Mutating a helical minibinder against a CENP-V/GFA domain protein

The target was a CENP-V/GFA domain-containing protein, or possibly one domain of it, with this sequence: MPDISFRTWEGACHCRQIKFEIDAAIDHARICNCSICKMRGALNFRVPQQAFRLLTPWDRLSAYRWGTGSARDYFCQICGISPFRRPREATEEERALTGFQPFSGWAVNLRCIAGLDLINLPKQAIDGNCLPLPGQLP

The starting design was an 85-residue minibinder: GPAEPARRLFRRLKELIRQREPDAAANLLSAEGYAALDAIGGPDAWGRLFDPIMDVAEEQRNGQDPDYDALLRYLSEQEDRALNQ

This is the structural model for those sequences.
């Protein structure tokens, strides 16, 4: 059974040069249909900024930008694992159109989280746009 | 007082940017910005600091010539915003 307790989770890239923590009750994984997420096979989980802490220096990461260029997909400079990304914030126009609340935080790759049972974790399909559609959020 | 964590954070961030050390500034914001989160205006304010600092850090790593003076002006504007709330 998935562990739905709210707790601190430790994450790392494969070579462990990147280490981080999140505070979350991890009750699902998001599967995004956008091209970068499909290619990485990422299982994403969003956490707010106050629930994310990088434990290693930022200069061990590189960022890939694509599309509009405002979102950043981080990856380890040594092993190439992408442990998290910084999603684009919705524009004022998009928020007005959709009613979507601003999000300042991180999308974490759950494959990098220690001790997490990924096989039994529920998966949610997400539209690959940077701005979630109404009704797609939990 | 309640504004002191924000004043200290901005002073230290600007010093690191003057030294052309944007990765160190990002590390400072990650390590200590959480403790100052309410004083600087919450998660949105934190992101408004982090994202431009990382833009400059990426430009520096790519061998480009970042506009450090523009970043310093921006940080001062954000400091004024945080302290005048």
């Amino acid at each position: 059974m998935p562990d739905i307790s709210f707790r601190t989770w430790e994450g790392a890239c494969h070579c462990r040069q990147i280490k981080f923590e999140i505070d979350a009750a991890i009750d699902h994984a998001r599967i995004c249909n956008c091209s970068i997420c499909k290619m990485r096979g990422a299982l994403n989980f969003r956490v707010p900024q106050q629930a994310f802490r990088l434990l290693t220096p930022w200069d061990r990461l590189s960022a890939y930008r694509w599309g509009t260029g405002s979102a950043r997909d981080y990856f380890c400079q040594i092993c190439g694992i992408s442990p998290f990304r910084r999603p684009r914030e919705a524009t004022e126009e998009e928020r007005a159109l959709t009613g979507f609340q601003p999000f300042s935080g991180w999308a974490v790759n759950l494959r990098c989280i220690a001790g997490l049972d990924l096989i039994n974790l529920p998966k949610q399909a997400i539209d690959g746009n940077c701005l979630p559609l109404p009704g797609q959020l939990p | 007082g309640p504004a002191e964590p924000a004043r200290r954070l901005f002073r230290r961030l600007k010093e690191l940017i003057r030294q052309r050390e944007p990765d160190a500034a990002a590390n400072l914001l990650s390590a200590e910005g959480y403790a100052a989160l309410d004083a600087i205006g919450g998660p949105d304010a934190w992101g408004r600091l982090f994202d431009p600092i990382m833009d400059v850090a990426e430009e520096q790593r790519n061998g480009q010539d970042p506009d450090y003076d523009a970043l310093l002006r921006y940080l001062s504007e954000q400091e004024d915003r945080a302290l005048n709330q």

The site on the target combined aromatic residues (W58, Y74, W106) with a group of arginines (R65, R72, R86). It also included the acidic D59 and E89 and the polar loop residues Q49, Q50 and S104. The binder faced it with helices 2 and 3. All structures and binding effects described here were computed, not measured. In each round, mutations were made in the best design so far, called the template, and the variant was compared with it.

1. Introduced into the binder, D23R+F50Y+D55M gave a predicted affinity that was severely compromised. In the template, D23 lay against target D59, F50 packed among target W58, R86 and W106, and D55 formed salt bridges with target R65 and R72. The variant could not be placed reliably on the target, and this round alone could not apportion the loss.

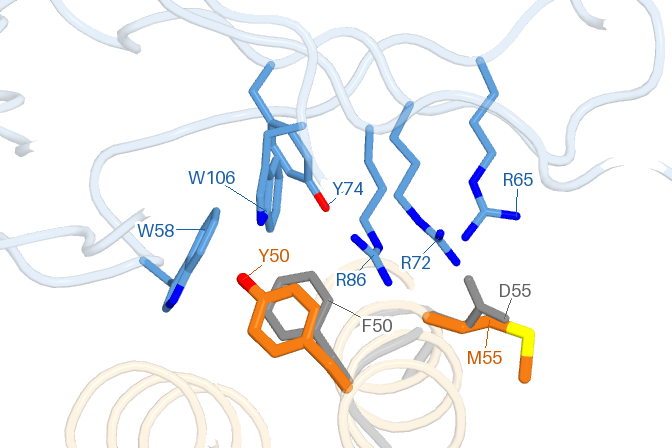
F50Y+D55M laid onto the template's pose near target W58, R65, R72 and W106, with old side chains gray, new ones orange and target residues blue. Each close-up shows one of several predicted models, with close polar atoms joined by dashes; the discussion ignores those that don't recur across predictions.

2. Predicted affinity after E58D was essentially unchanged. On helix 3, E58 had rested against target A63 and paired with R65 and R72. The shorter aspartate instead hydrogen-bonded to the A63 backbone, suggesting that these salt bridges were replaceable. The template kept E58.

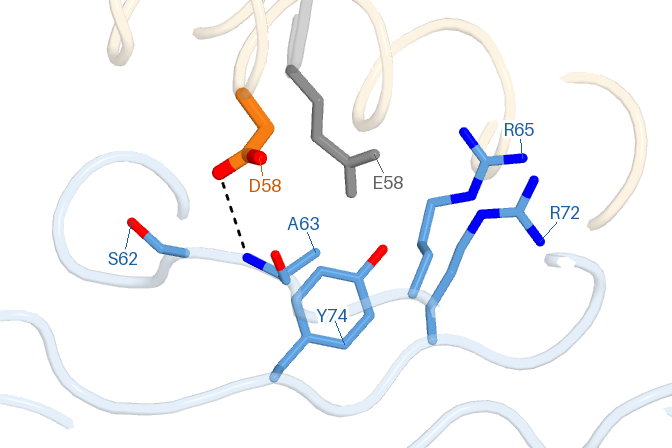
E58D with target A63, R65 and R72.

3. In the computational screen, A26G+F50R+E58D was predicted to weaken binding greatly. Binder A26 and F50 had both touched target W58, and no dependable complex emerged for the variant. Since E58D was tolerated alone, the likelier causes were the lost methyl group at position 26, a positive charge placed near target R86, or both.

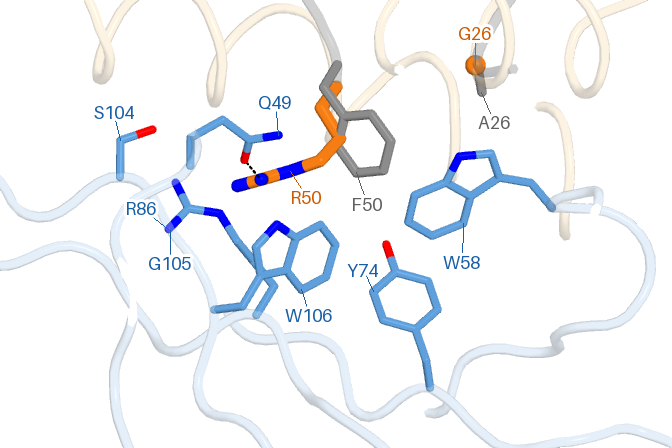
A26G+F50R with target W58, R86 and W106.

4. Following F50Y, the modelled complex showed severely impaired binding, and its geometry became uncertain. Tyrosine adds only a hydroxyl to phenylalanine, so the pocket formed by target W58, R86 and W106 probably lacked the room or the hydrogen-bonding partner for it. This mutation alone could have accounted for the loss in round 1.

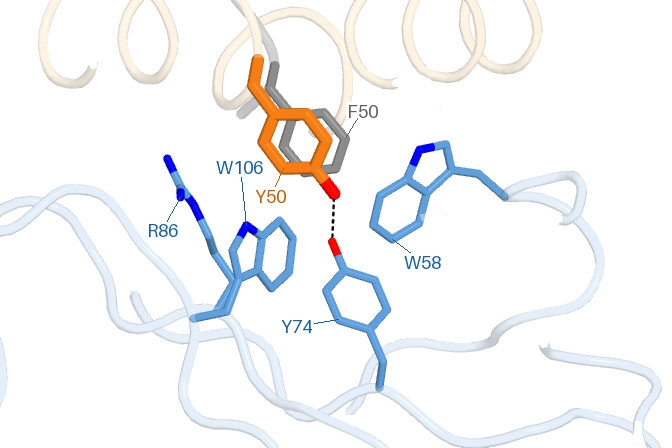
F50Y with target W58, Y74, R86 and W106.

5. With S30W+D44Y+M54L introduced, the computed affinity fell. Binder S30 had hydrogen-bonded to target W58, D44 had sat near the like-charged target E89, and M54 had packed against target W58 and Y74. Bulk or branching beside W58 may have spoiled the fit, but the variant had no trustworthy pose and the mutations were not separated.

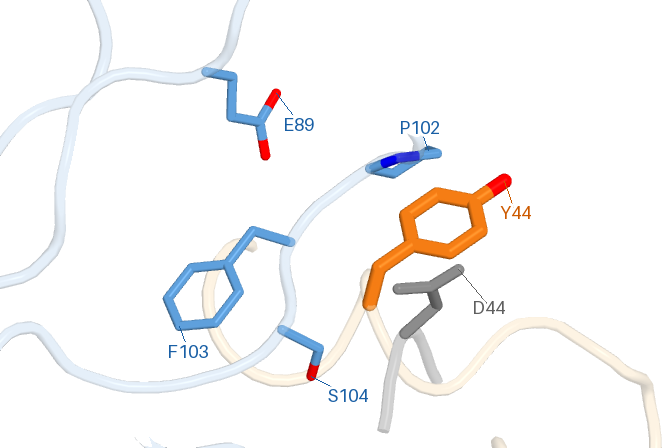
D44Y with target E89, F103 and S104.

6. Per the model, D44N+F50I+D55Y probably lowered affinity sharply, leaving no well-defined binding mode. D44N removed a negative charge near target E89. Any benefit was presumably outweighed by losing the binder's F50 ring, its D55 salt bridges to target R65 and R72, or both.

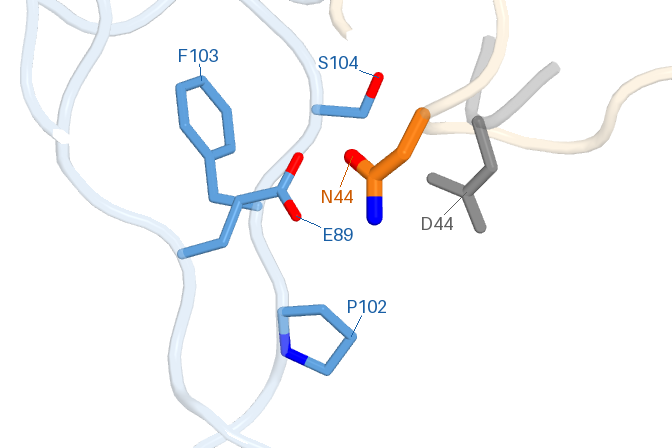
D44N with target E89, F103 and S104.

7. Placed in the binder, E58R compromised the predicted affinity. The glutamate had complemented target R65 and R72, and aspartate had been tolerated in its place. Repulsion between arginines was therefore a plausible cause, although no reliable structure was available to confirm it.

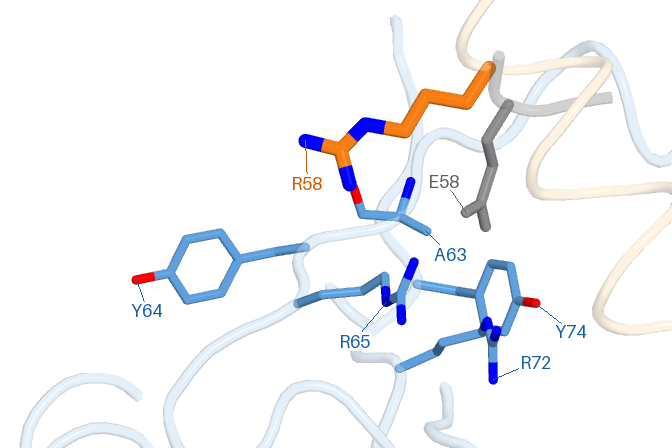
E58R with target A63, R65 and R72.

8. Computed affinity after F50Y+M54G+E58P was greatly reduced, and the binder's placement was unresolved. F50Y had already been damaging alone. In addition, glycine removed the side chain that met target W58 and Y74, proline removed the charge facing target R65 and R72, and both residues tend to destabilize helices.

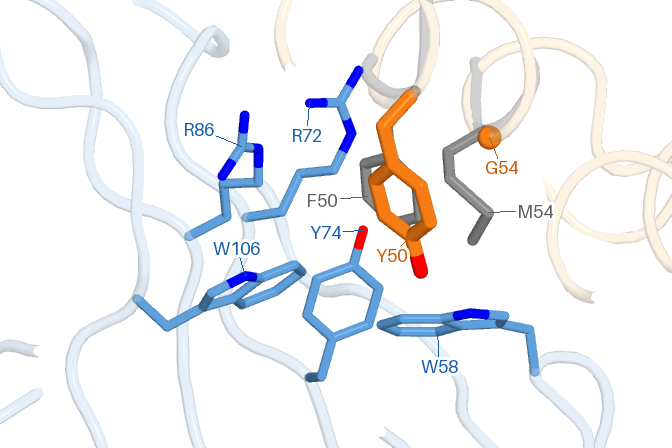
F50Y+M54G laid onto the template's pose near target W58, Y74, R86 and W106.

9. In the screen, L37Y was predicted to strengthen binding. On helix 2, L37 had only grazed target Q50. The tyrosine packed against both Q49 and Q50 and hydrogen-bonded to Q49, although binder E58 lost its packing on target A63. A longer side chain with a polar tip seemed to suit this glutamine-bearing loop. The variant became the template.

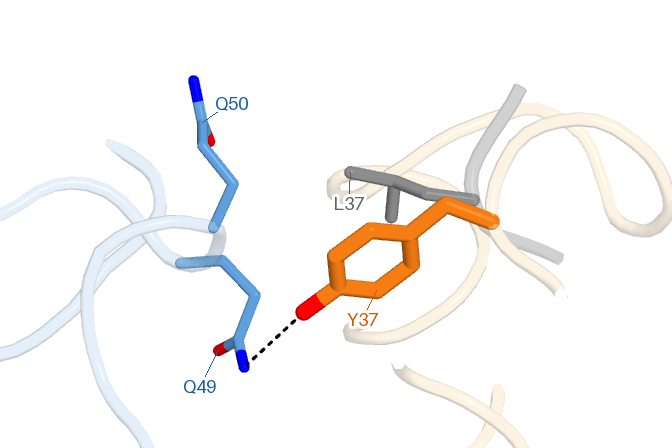
L37Y with target Q49 and Q50.

10. Following D51W, the complex showed far poorer predicted binding. On helix 3, D51 had packed against target R72 and R86 and formed salt bridges with both. No credible pose was found for the variant, probably because a bulky neutral ring could neither fit there nor balance the two charges.

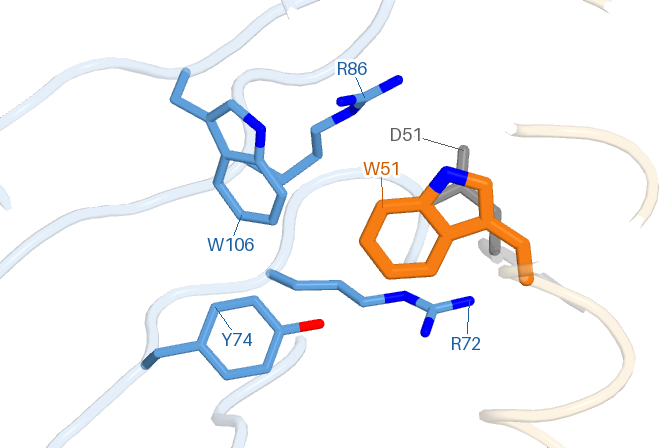
D51W with target R72, Y74 and R86.

11. With N27I+P43H+W46Y introduced, the modelled affinity fell steeply. Binder N27 had touched target P57 and hydrogen-bonded to the W58 backbone, while P43 and W46 had leaned on target Q49. An isoleucine side chain cannot make that hydrogen bond, but with simultaneous changes and an uncertain structure, the cause remained open.

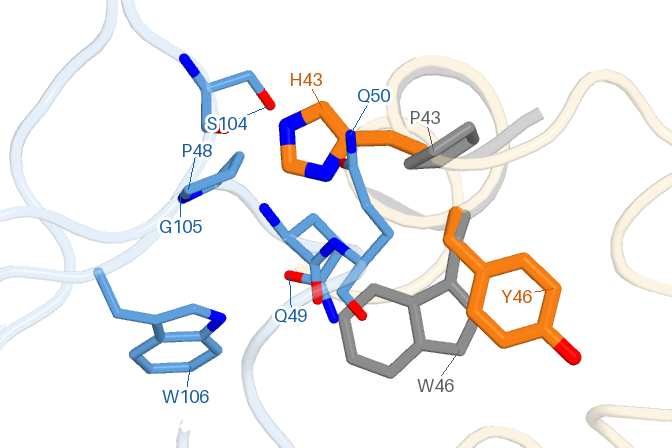
P43H+W46Y laid onto the template's pose near target Q49, S104 and W106.

12. According to the model, D23F probably boosted affinity by a large margin. On helix 2, D23 had lain against another acid, target D59. Phenylalanine kept that contact and also reached target W58, plausibly exchanging repulsion for aromatic packing. Elsewhere, binder R61 gained packing on target D59 and hydrogen bonds to its backbone and to S62, while binder M54 lost contact with target Y74. This variant became the template.

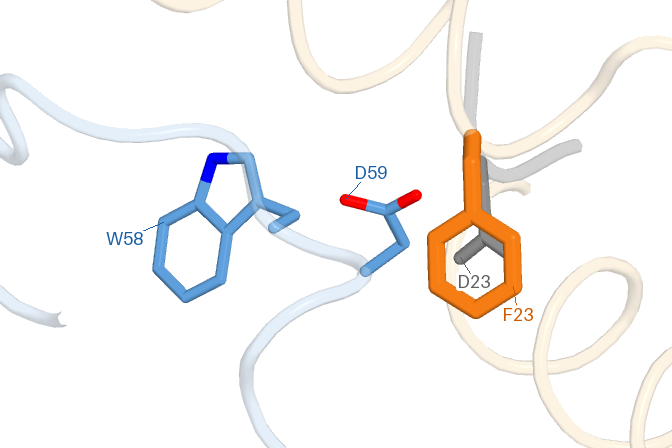
D23F with target W58 and D59.

13. Introduced into helix 2, Y34D left the predicted affinity about the same. The tyrosine had merely brushed target R53, and the aspartate made no lasting contact, as would fit a peripheral position. Binder E58 regained target A63, while Y37 lost a hydrogen bond to the target Q49 backbone and F50 lost its packing on target R86. The mutation was not kept.

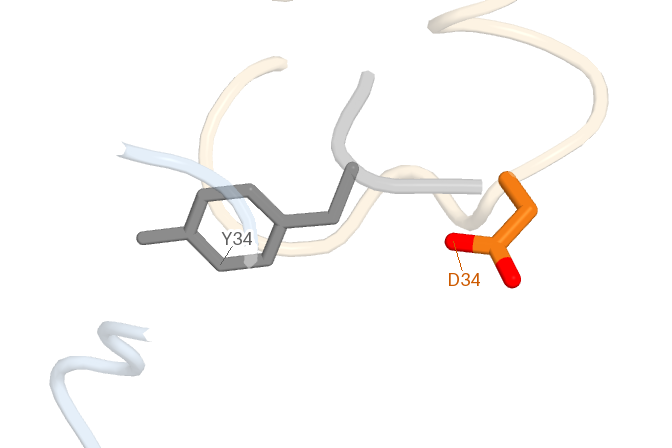
Y34D, with the old binder laid onto the new pose and no target residue near enough to draw.

14. Predicted affinity after N27D+Y34N+D44S was improved. D27 kept the hydrogen bond to the target W58 backbone but not the contact with P57, and N34 only skimmed target Q49 and F52. At position 44, a hydrogen bond to target E89 replaced both a like-charge pairing with it and a bond to S104. Binder Y37 moved its hydrogen bonding from target Q49 to Q50, M54 regained target Y74, and P43 ceased packing on target Q49. Relief of repulsion at E89 was a reasonable explanation, but no variant isolated it. All three mutations entered the template.

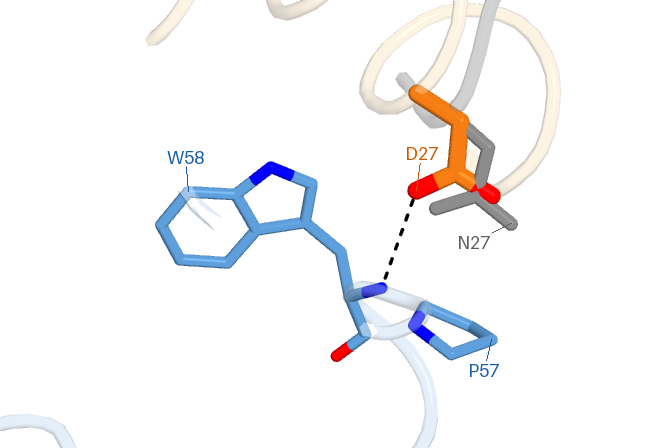
N27D with target P57 and W58.

15. In the computational screen, A26R was predicted to weaken binding drastically. The alanine on helix 2 had sat directly against target W58. The variant yielded no convincing complex, suggesting that this close approach left no space for a long, charged side chain.

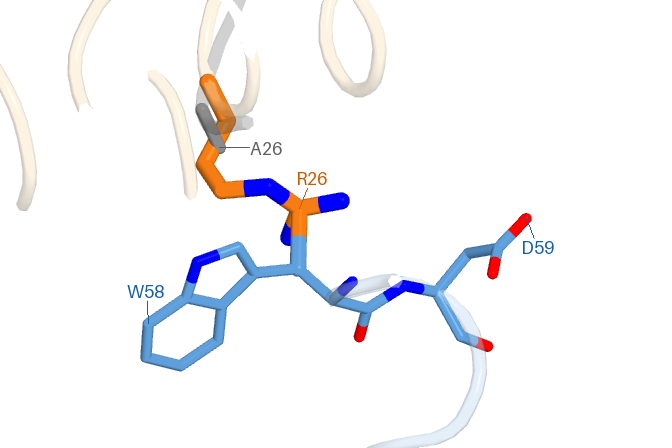
A26R with target W58 and D59.

16. Following Q78E, the modelled complex showed essentially unchanged binding. Neither residue at this helix 4 position made a persistent contact with the target, which probably explained why the added charge mattered little. The template kept Q78.

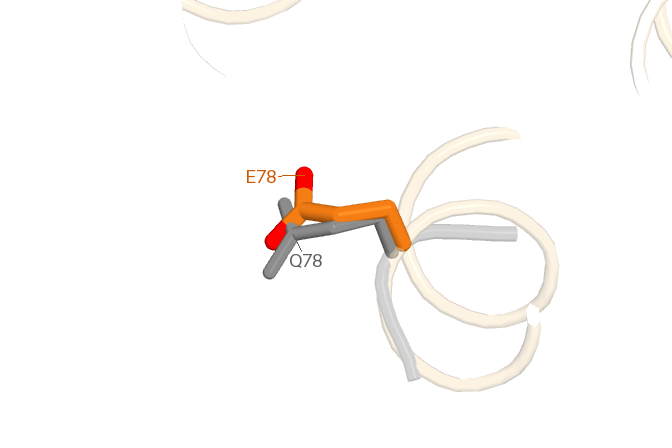
Q78E, with no target residue near enough to draw.

17. With P43D introduced, the computed affinity held steady. On helix 3, the aspartate preserved the proline's backbone hydrogen bond to target S104, added packing against P48, Q49 and S104, and bonded to the Q49 backbone. Binder Y37, however, lost its hydrogen bond to target Q50. The new contacts brought no evident net gain, and P43 stayed.

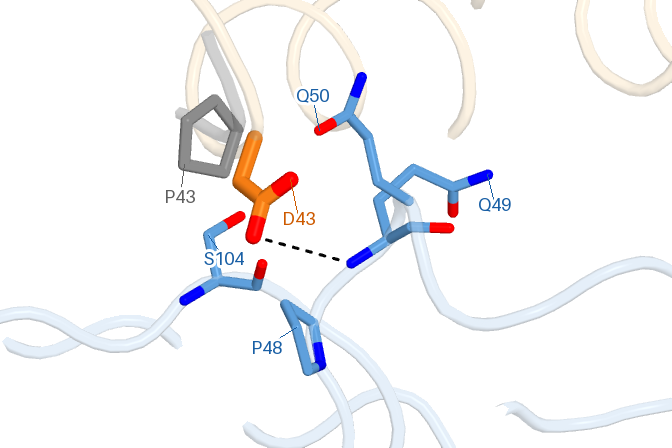
P43D with target P48, Q49 and S104.

18. Per the model, Y37S probably did not alter affinity. Serine gave up the tyrosine's contacts with target Q49 and Q50, while binder S30 gained packing on target W58 and N34 on target Q50. These gains may have compensated, so that the ring favored in round 9 was dispensable in this template. Y37 was retained.

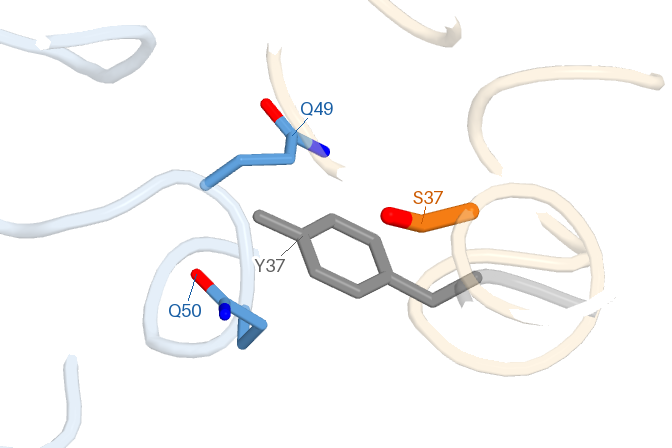
Y37S with target Q49 and Q50.

The best design was the template from round 14, which carried D23F+N27D+Y34N+L37Y+D44S and had a confidently modelled interface. It was predicted to bind far better than the starting design, and its sequence was: GPAEPARRLFRRLKELIRQREPFAAADLLSAEGNAAYDAIGGPSAWGRLFDPIMDVAEEQRNGQDPDYDALLRYLSEQEDRALNQ

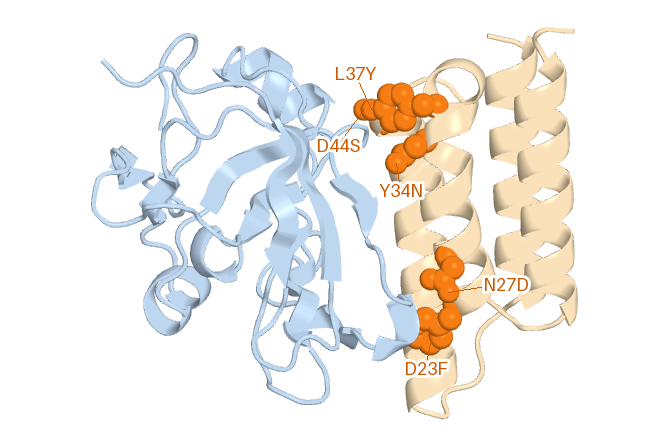
The final complex, with the target pale blue, the binder pale orange and the side chains that differ from the start as orange spheres.

Taken together, the predictions favored a binder that enclosed target W58 with closely fitting nonpolar side chains: an aromatic ring at position 23, a small alanine at 26 and phenylalanine at 50. Binder M54, W46 and the hydrogen bonds from positions 27 and 30 completed this region, although none was tested alone. Opposite the target's arginines, the predictions favored acids, most clearly D51 and probably D55, with either acid acceptable at 58. Near the target's own acids, they favored neutral residues, namely F23 beside D59 and, less certainly, S44 beside E89, while binder R61 added hydrogen bonds around target D59 and S62.

The margins were more permissive. Tyrosine was preferred to leucine at binder position 37, although serine later served about as well, and positions 34, 43 and 78 accepted the acids tried there. The changes to avoid, by these predictions, were a hydroxyl on the ring at 50, a large charged residue at 26, a bulky neutral one at 51 and a positive charge at 58.